Antibody Fv design against a WYL domain-containing protein

Target, a WYL domain-containing protein from Alphaproteobacteria: MDTIRQGCWREEAVAIGYVDKAGASTERTILPLAITYLDRNLMVLAWCRLREAFRMFEANRISKAQLAGERFRPRRAGLLRSYLAQLQARQR

Starting Fv: VH: QVQLVQSGAEVKKPGASVKVSCKASGYTFKNRLIHWVRQAPGQGLEWIGEFDAYDGKTNYNEKFKSKATMTVDTSTNTAYMELSSLRSEDTAVYYCASKFEKPDDGYRDYWGQGTLVTVSS VL: DIQMTQSPSSLSASVGDRVTITCSASSSVFFLYWYQQKPGKAPKLLIYDTSNLASGVPSRFSGSGSGTDYTFTISSLQPEDIATYYCQQKIGGVITFGQGTKVEIK

Co-folded model of the target and the binder:
Amino acid sequence: MDTIRQGCWREEAVAIGYVDKAGASTERTILPLAITYLDRNLMVLAWCRLREAFRMFEANRISKAQLAGERFRPRRAGLLRSYLAQLQARQR
Amino acid sequence: QVQLVQSGAEVKKPGASVKVSCKASGYTFKNRLIHWVRQAPGQGLEWIGEFDAYDGKTNYNEKFKSKATMTVDTSTNTAYMELSSLRSEDTAVYYCASKFEKPDDGYRDYWGQGTLVTVSS
Amino acid sequence: DIQMTQSPSSLSASVGDRVTITCSASSSVFFLYWYQQKPGKAPKLLIYDTSNLASGVPSRFSGSGSGTDYTFTISSLQPEDIATYYCQQKIGGVITFGQGTKVEIK
């Protein structure tokens, strides 16, 4: 989690290992936008390069995290606003 | 070595259907996003749609929603795109493509060699 | 759908010249990609997420921009850079390509 928080603060991509609910492990690069608490779980809101989409990642399913040394293009605040607007539209 | 190999050229009459295949080697489509893109002779690139092999979710260009159907067979590591109700303006080279990233190797894409579909009477 | 307009449609330049191609979106986009397509070949990714070089891409290629206006630059044109170049955006799961810019050597 400290690496993810650093990625948000530094606007830096993060390489993660992720274990889905079926137990499958994948590796991917994310652009971390925010960390939030949802349904008793700590969640990472991010852009996922593997899925080419915004996603929420359960923090307890992130098996490893490493700063990728690559800054965001575009900036985090704009990306986060776009994601939140997308989530609000889906709830309508 | 990663390679996407597509099925061979097709000649079809208007109204027919065609199914283009895209087989990966050195790379698995499982848990990957696969794109289909076409290019009419002398024209630019046109996105048809994407298939997410993780959950089967699709996004189609609205223009192709009633014409194209994308599938993936993970057991044979092969993506398919079927085009129905072919018309002469569907004459194009059709590409499959996917992206891959490794921490030490960086980010790149892989494209099939293209499949020419010619629709003529 | 977001329209992507490239400028110029074609250009001719000498080896060693700086080449600049622009891509304008009809509304703000976030993720901008640049592709190279050599004659008779499939496209190849050069730039992802506006400014990052894809694996194996020479450093003479670069990208920049934000919002609606994006720029692709070849700092010193080489003979092997004869190709058509495309910008591409993705928003809301929908991909749009620019119409392409054909680059030739004088």
């Amino acid at each position: 989690m400290d690496t993810i928080r650093q990625g948000c603060w530094r606007e830096e991509a993060v390489a993660i290992g992720y274990v889905d609910k079926a137990g499958a492990s994948t590796e991917r690069t994310i652009l971390p936008l925010a960390i939030t608490y949802l349904d008793r779980n700590l969640m990472v809101l991010a852009w996922c390069r593997l899925r080419e989409a915004f996603r929420m990642f359960e923090a307890n399913r992130i098996s490893k995290a490493q700063l990728a040394g690559e800054r965001f293009r575009p900036r985090r605040a704009g990306l986060l606003r776009s994601y939140l607007a997308q989530l609000q539209a889906r709830q309508r | 070595q990663v390679q996407l190999v597509q099925s061979g050229a097709e000649v079809k009459k208007p109204g027919a259907s065609v199914k283009v295949s895209c087989k990966a080697s050195g790379y698995t489509f499982k848990n990957r996003l696969i794109h289909w893109v076409r290019q009419a002779p002398g024209q630019g690139l046109e996105w048809i749609g994407e298939f997410d092999a993780y959950d089967g979710k699709t996004n189609y260009n609205e223009k192709f929603k009633s014409k194209a159907t994308m599938t993936v067979d993970t057991s044979t590591n092969t993506a398919y795109m079927e085009l129905s109700s072919l018309r002469s303006e569907d004459t194009a080279v059709y590409y499959c493509a996917s992206k891959f990233e490794k921490p030490d190797d960086g980010y790149r894409d892989y494209w099939g060699q293209g499949t020419l579909v010619t629709v003529s009477s | 759908d977001i329209q992507m307009t490239q400028s110029p449609s074609s250009l001719s330049a000498s080896v060693g010249d700086r080449v600049t191609i622009t891509c304008s979106a009809s509304s703000s986009v976030f993720f901008l990609y640049w592709y190279q397509q050599k004659p008779g070949k499939a496209p190849k990714l050069l730039i992802y997420d506006t400014s990052n070089l894809a694996s194996g891409v020479p450093s003479r290629f670069s990208g920049s921009g934000s919002g609606t206006d994006y720029t692709f630059t070849i700092s010193s044109l080489q003979p092997e850079d004869i190709a058509t170049y495309y910008c591409q955006q993705k928003i809301g799961g929908v991909i749009t390509f620019g119409q392409g810019t054909k680059v030739e050597i004088k």

The site spanned strand residues including D20, T29, W47, E52 and R55, the helical stretch R49 to R51, loop residue E70, and helical positions from R75 to R90. Antibody residues carry a VH or VL prefix, and all others belong to the target. Numbering runs sequentially along each chain, without an antibody numbering scheme.

Every structure and binding verdict here came from computation rather than experiment. Each mutant was built on, and compared with, the best design up to that point, called the parent.

Mutant 1. VH Y54M in CDR-H2 was paired with VL D49F in CDR-L2. The tyrosine had hydrogen-bonded to D20 and rested against R51, while the aspartate formed a salt bridge with R49 near the like-charged E70. Predicted binding was reduced, and the starting design remained the parent. The mutant could not be placed reliably. Both edits removed polar groups facing charged residues, so either could have been responsible.

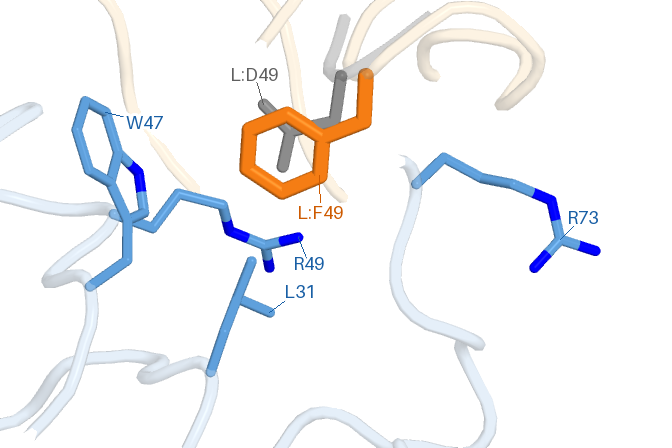
VL D49F is shown with target L31, W47, R49 and R73, with the old side chain gray, the new one orange and target residues blue. Here and below, any dashes link polar atoms that lie close in one sampled model; the description keeps to bonds found in a majority of the models.

Mutant 2. VH L33S replaced a CDR-H1 leucine that lay against E52. This single edit brought a large predicted loss and was discarded. No dependable pose emerged, but the leucine's nonpolar bulk probably supported the interface or its own loop in a way serine could not.

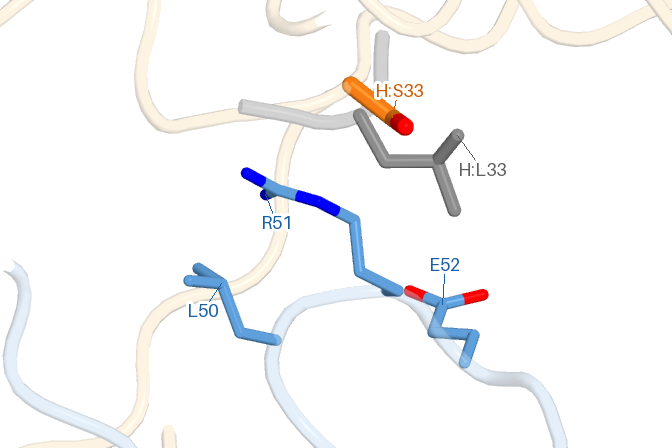
VH L33S is laid onto the parent's pose beside target L50, R51 and E52.

Mutant 3. The edits were VL N52D and VL K90R. The asparagine had touched and hydrogen-bonded to E70, and the CDR-L3 lysine had engaged E52 through packing, a salt bridge and a backbone hydrogen bond. The pair was far inferior by the score and was dropped. Its binding mode was uncertain. Aspartate may have repelled E70, or the larger arginine may have fitted poorly.

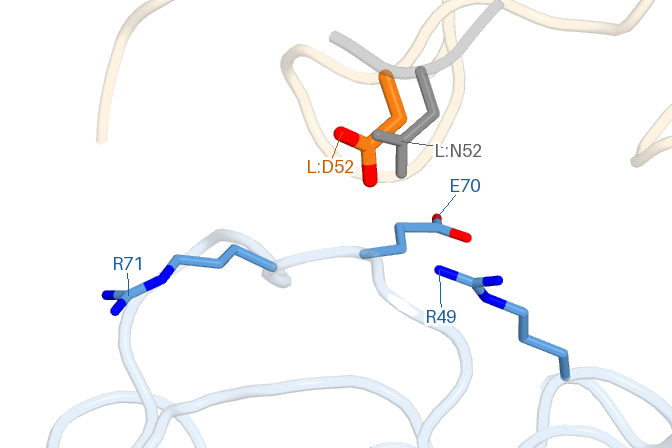
VL N52D appears with target R49, E70 and R71.

Mutant 4. VL D49E lengthened the acidic side chain that bridged to R49 near E70. Predicted binding improved, making this the new parent. Glutamate kept the same charge partners, while VL F30 gained packing with W47 and F54, and VH E101 with T29. The extra methylene may have preserved the salt bridge while letting the neighboring loops settle better.

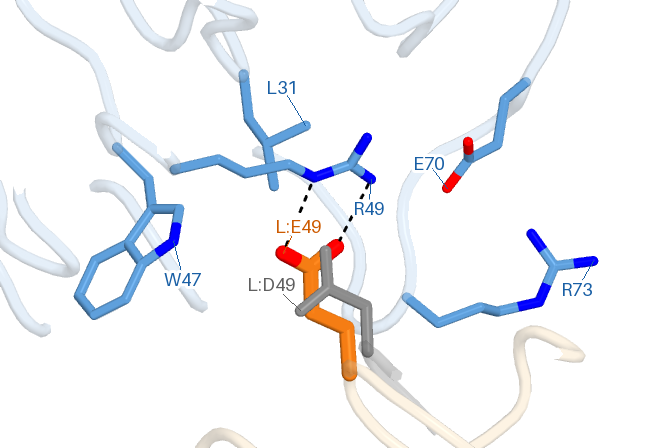
VL D49E is drawn among target L31, W47, R49, E70 and R73.

Mutant 5. VH Y54E changed the tyrosine contacting D20 and R51, and VL N52K changed the asparagine hydrogen-bonded to E70. The result was a predicted loss, so the parent stood. The glutamate formed salt bridges with R51 and R55, and the lysine bridged to E70 and hydrogen-bonded to the R71 backbone. However, the tyrosine's bond to D20 disappeared, as did one from VL Y48 to E70. The attractive new charge pairs left the outcome without a clear explanation.

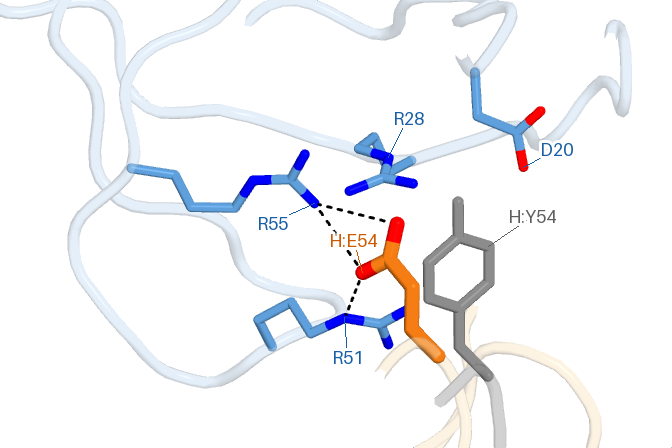
VH Y54E is shown facing target D20, R28, R51 and R55.

Mutant 6. VH H35R replaced a CDR-H1 histidine hydrogen-bonded to E52, and VH Y54E again replaced the tyrosine at D20 and R51. This combination was superior by the score and was carried forward. Arginine made a salt bridge with E52, and glutamate paired with R51 and R55 despite lying near D20. The acidic VH E50 also ceased to crowd E52, although VH E101 lost its bridge to R49. Better charge matching around E52 plausibly helped, but the arginine was never tested alone.

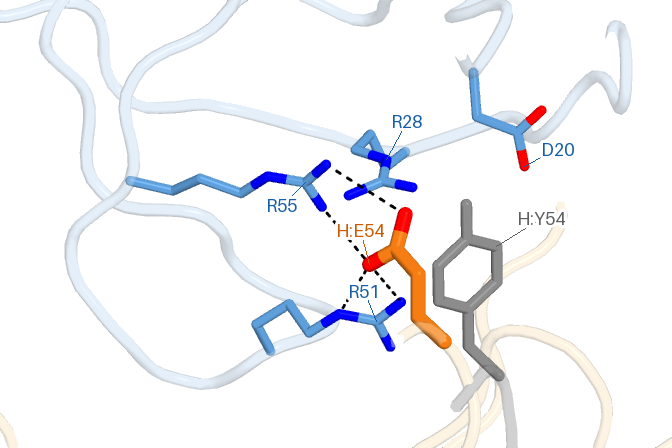
Target D20, R28, R51 and R55 surround the VH Y54E edit.

Mutant 7. VL F30S removed a CDR-L1 ring that sat against F54, L79 and S82, while VL N52K replaced the hydrogen-bond partner of E70. A predicted gain followed, and both edits entered the parent. Serine only grazed the ring's former neighbors. Lysine bridged to E70, though it also lay against the positive R49. Since the same lysine had featured in mutant 5, its value may have depended on context, or shedding the ring may have eased the fit.

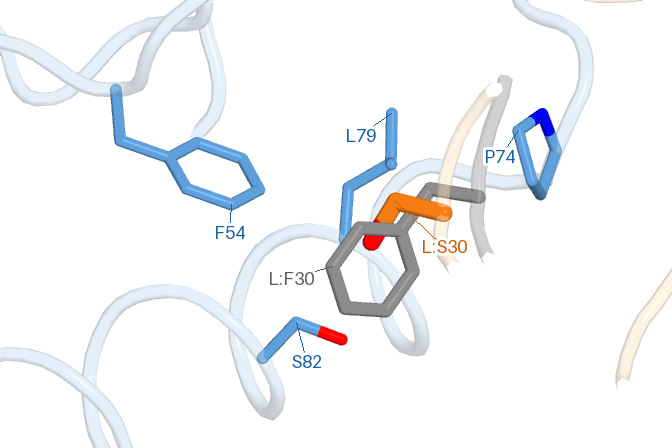
VL F30S is shown near target F54, P74, L79 and S82.

Mutant 8. VL Y33R altered a CDR-L1 tyrosine resting on E52, and VL G92A altered a CDR-L3 glycine that scarcely reached Q86. Predicted binding fell, and neither edit was kept. Arginine added a salt bridge to E52, and alanine still made little contact. VH Y107 lost its hydrogen bond to the R49 backbone, and VH E50 came close to E52 again. With basic residues already around E52, another may have disturbed more than it contributed.

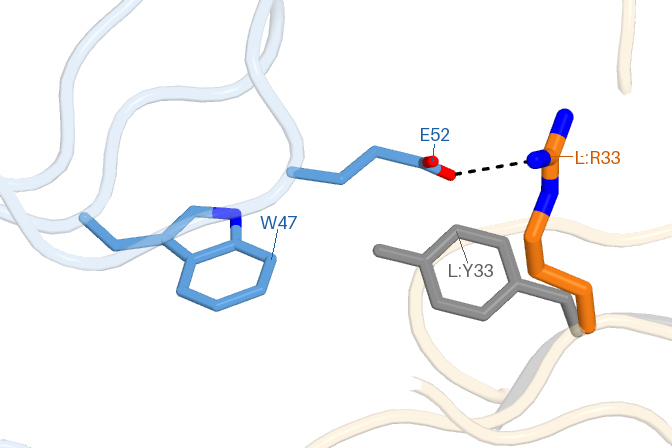
VL Y33R appears beside target W47 and E52.

Mutant 9. VH L33I changed the leucine, which by now packed against R51, and VL Y33D changed the tyrosine at E52. The predicted loss was large, leaving the parent in place. Isoleucine retained the R51 contact, but aspartate put a negative charge beside E52, as did VH E50. VH E101 lost contacts with R28 and T29 while regaining its bridge to R49. Repulsion was a likely cause, although isoleucine's branching could also have mattered.

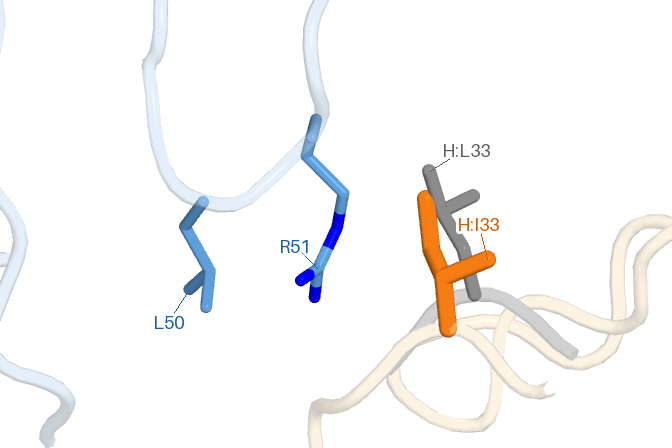
VH L33I is drawn with target L50 and R51.

Mutant 10. VL Y33T shortened the side chain against E52, and VL K52F replaced the lysine that bridged to E70 and touched R49. The mutant was inferior by the score and was set aside. Threonine hardly reached E52, VH Y107 stopped packing there, and phenylalanine met E70 without a complementary charge. Thinner packing and the missing salt bridge could each have contributed.

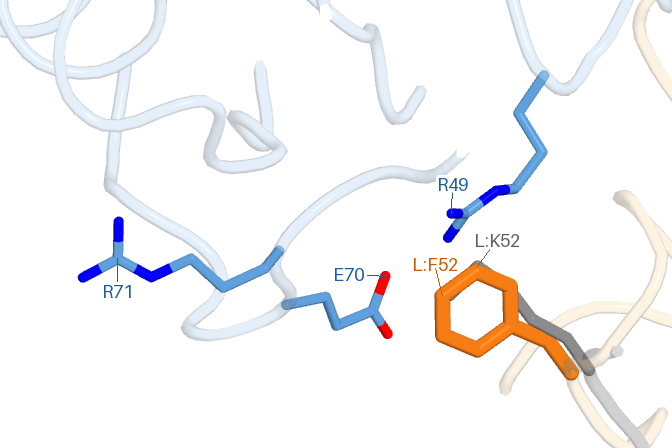
VL K52F is shown with target R49, E70 and R71.

Mutant 11. VH Y107W enlarged a CDR-H3 tyrosine that packed against and hydrogen-bonded to both E52 and R49, the latter through its backbone. VL S30V replaced the serine skimming F54, P74, L79 and S82. Predicted binding was reduced, and the parent was retained. Tryptophan lay against R49 and L50 without those hydrogen bonds, valine met W47 and F54, and VH E101 lost contacts with R28 and T29. The added nonpolar contact apparently did not repay the polar losses.

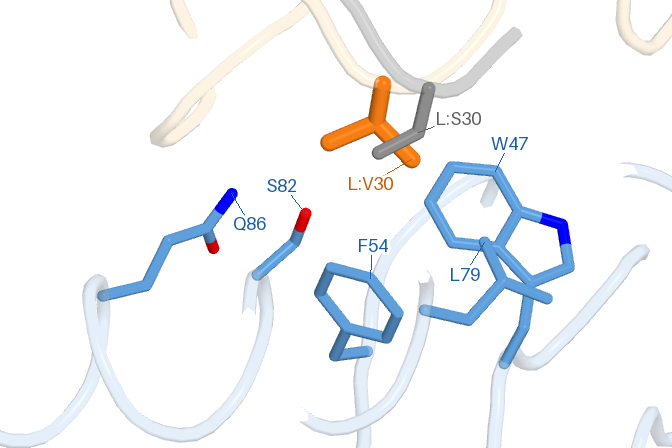
VL S30V appears among target W47, F54, L79, S82 and Q86.

Mutant 12. VH E101A truncated the CDR-H3 glutamate that touched R28 and R49 and hydrogen-bonded to the side chain and backbone of T29. VL S51E replaced a serine just within reach of R73. Together they gave a predicted loss and were dropped. Alanine packed only against L50, the new glutamate touched R73 without a salt bridge, and VH Y107 lost its bond to the R49 backbone. Giving up the T29 hydrogen bonds was the likeliest cost.

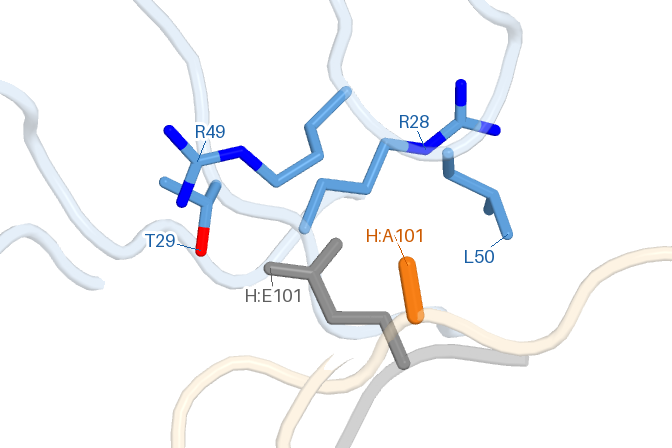
VH E101A is shown with target R28, T29, R49 and L50.

Mutant 13. VH N31G removed a CDR-H1 side chain that touched T26, at a position whose backbone hydrogen-bonded to R51. VL G92M replaced the glycine near Q86. Predicted binding improved, and this mutant became the parent. Glycine preserved the backbone bond, methionine extended across Q86, A89 and R90, and VL S30 gained a backbone hydrogen bond to R75. Methionine plausibly covered helix surface that alanine had been too short to reach, though the paired edits shared the credit.

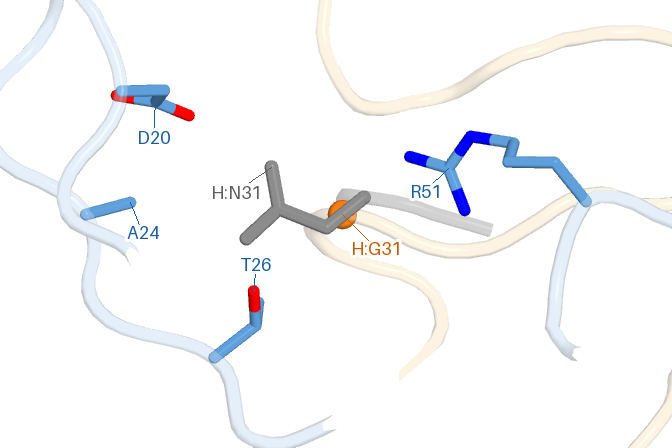
VH N31G is drawn near target D20, A24, T26 and R51.

Mutant 14. VL Y33F removed the hydroxyl from the tyrosine at E52, and VL Y48I replaced a framework tyrosine lying against R49. The pair proved inferior by the score and was not adopted. Both contacts persisted and phenylalanine also reached W47, but the VL S30 bond to R75 was lost. The contacts offered little further explanation.

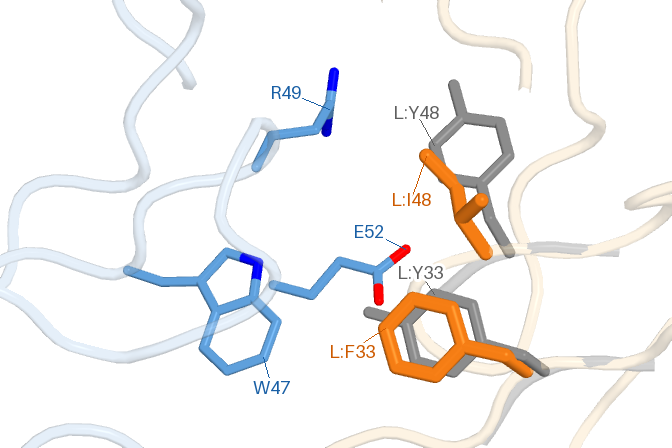
VL Y33F and VL Y48I are shown with target W47, R49 and E52.

Mutant 15. VH E101D shortened the acid that contacted R28, T29 and R49. Predicted binding was essentially unchanged, so the parent kept its glutamate. Aspartate preserved the T29 hydrogen bonds and added packing with L50, suggesting that the carboxylate mattered more than its exact reach.

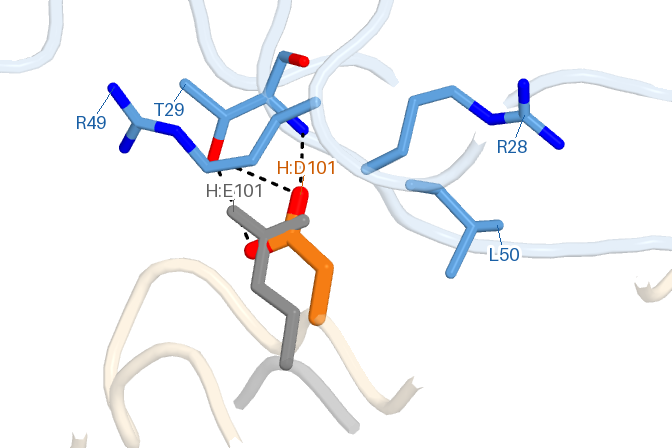
VH E101D appears with target R28, T29, R49 and L50.

The best design was mutant 13, which had a confidently modelled interface and far better predicted binding than the start. It carried VH N31G, H35R and Y54E, with VL F30S, D49E, N52K and G92M.

Final Fv: VH: QVQLVQSGAEVKKPGASVKVSCKASGYTFKGRLIRWVRQAPGQGLEWIGEFDAEDGKTNYNEKFKSKATMTVDTSTNTAYMELSSLRSEDTAVYYCASKFEKPDDGYRDYWGQGTLVTVSS VL: DIQMTQSPSSLSASVGDRVTITCSASSSVSFLYWYQQKPGKAPKLLIYETSKLASGVPSRFSGSGSGTDYTFTISSLQPEDIATYYCQQKIMGVITFGQGTKVEIK

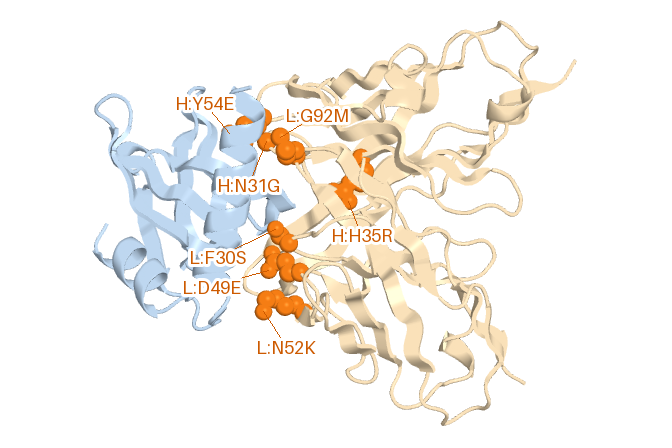
The final complex shows the target in pale blue and the Fv in pale orange, with side chains that differ from the start as orange spheres.

Overall, the predictions favored matching this target's mixed charges locally. E52 was central, held by basic VH R35 and K99, the hydrogen-bonding VH Y107, and packing from VL Y33 and K90. R51 and R55 suited acids at VH 52 and 54, with leucine at VH 33 packed against R51. The neighboring R49 and E70 were met by VL E49 and K52, respectively, and T29 accepted either acid at VH 101. Nonpolar contact came from VL F31 on L31, W47 and L79 and from VL M92 along the helix, while a small serine sufficed at VL 30.

The predictions argued against shrinking VH L33 to serine and, less directly, against placing another acid beside E52, replacing VL Y33, or trading the hydrogen bonds of VH E101 and Y107 for nonpolar contact. Most edits were tested in pairs, so these preferences were firmer for combinations than for single residues, and an added salt bridge did not guarantee a predicted gain.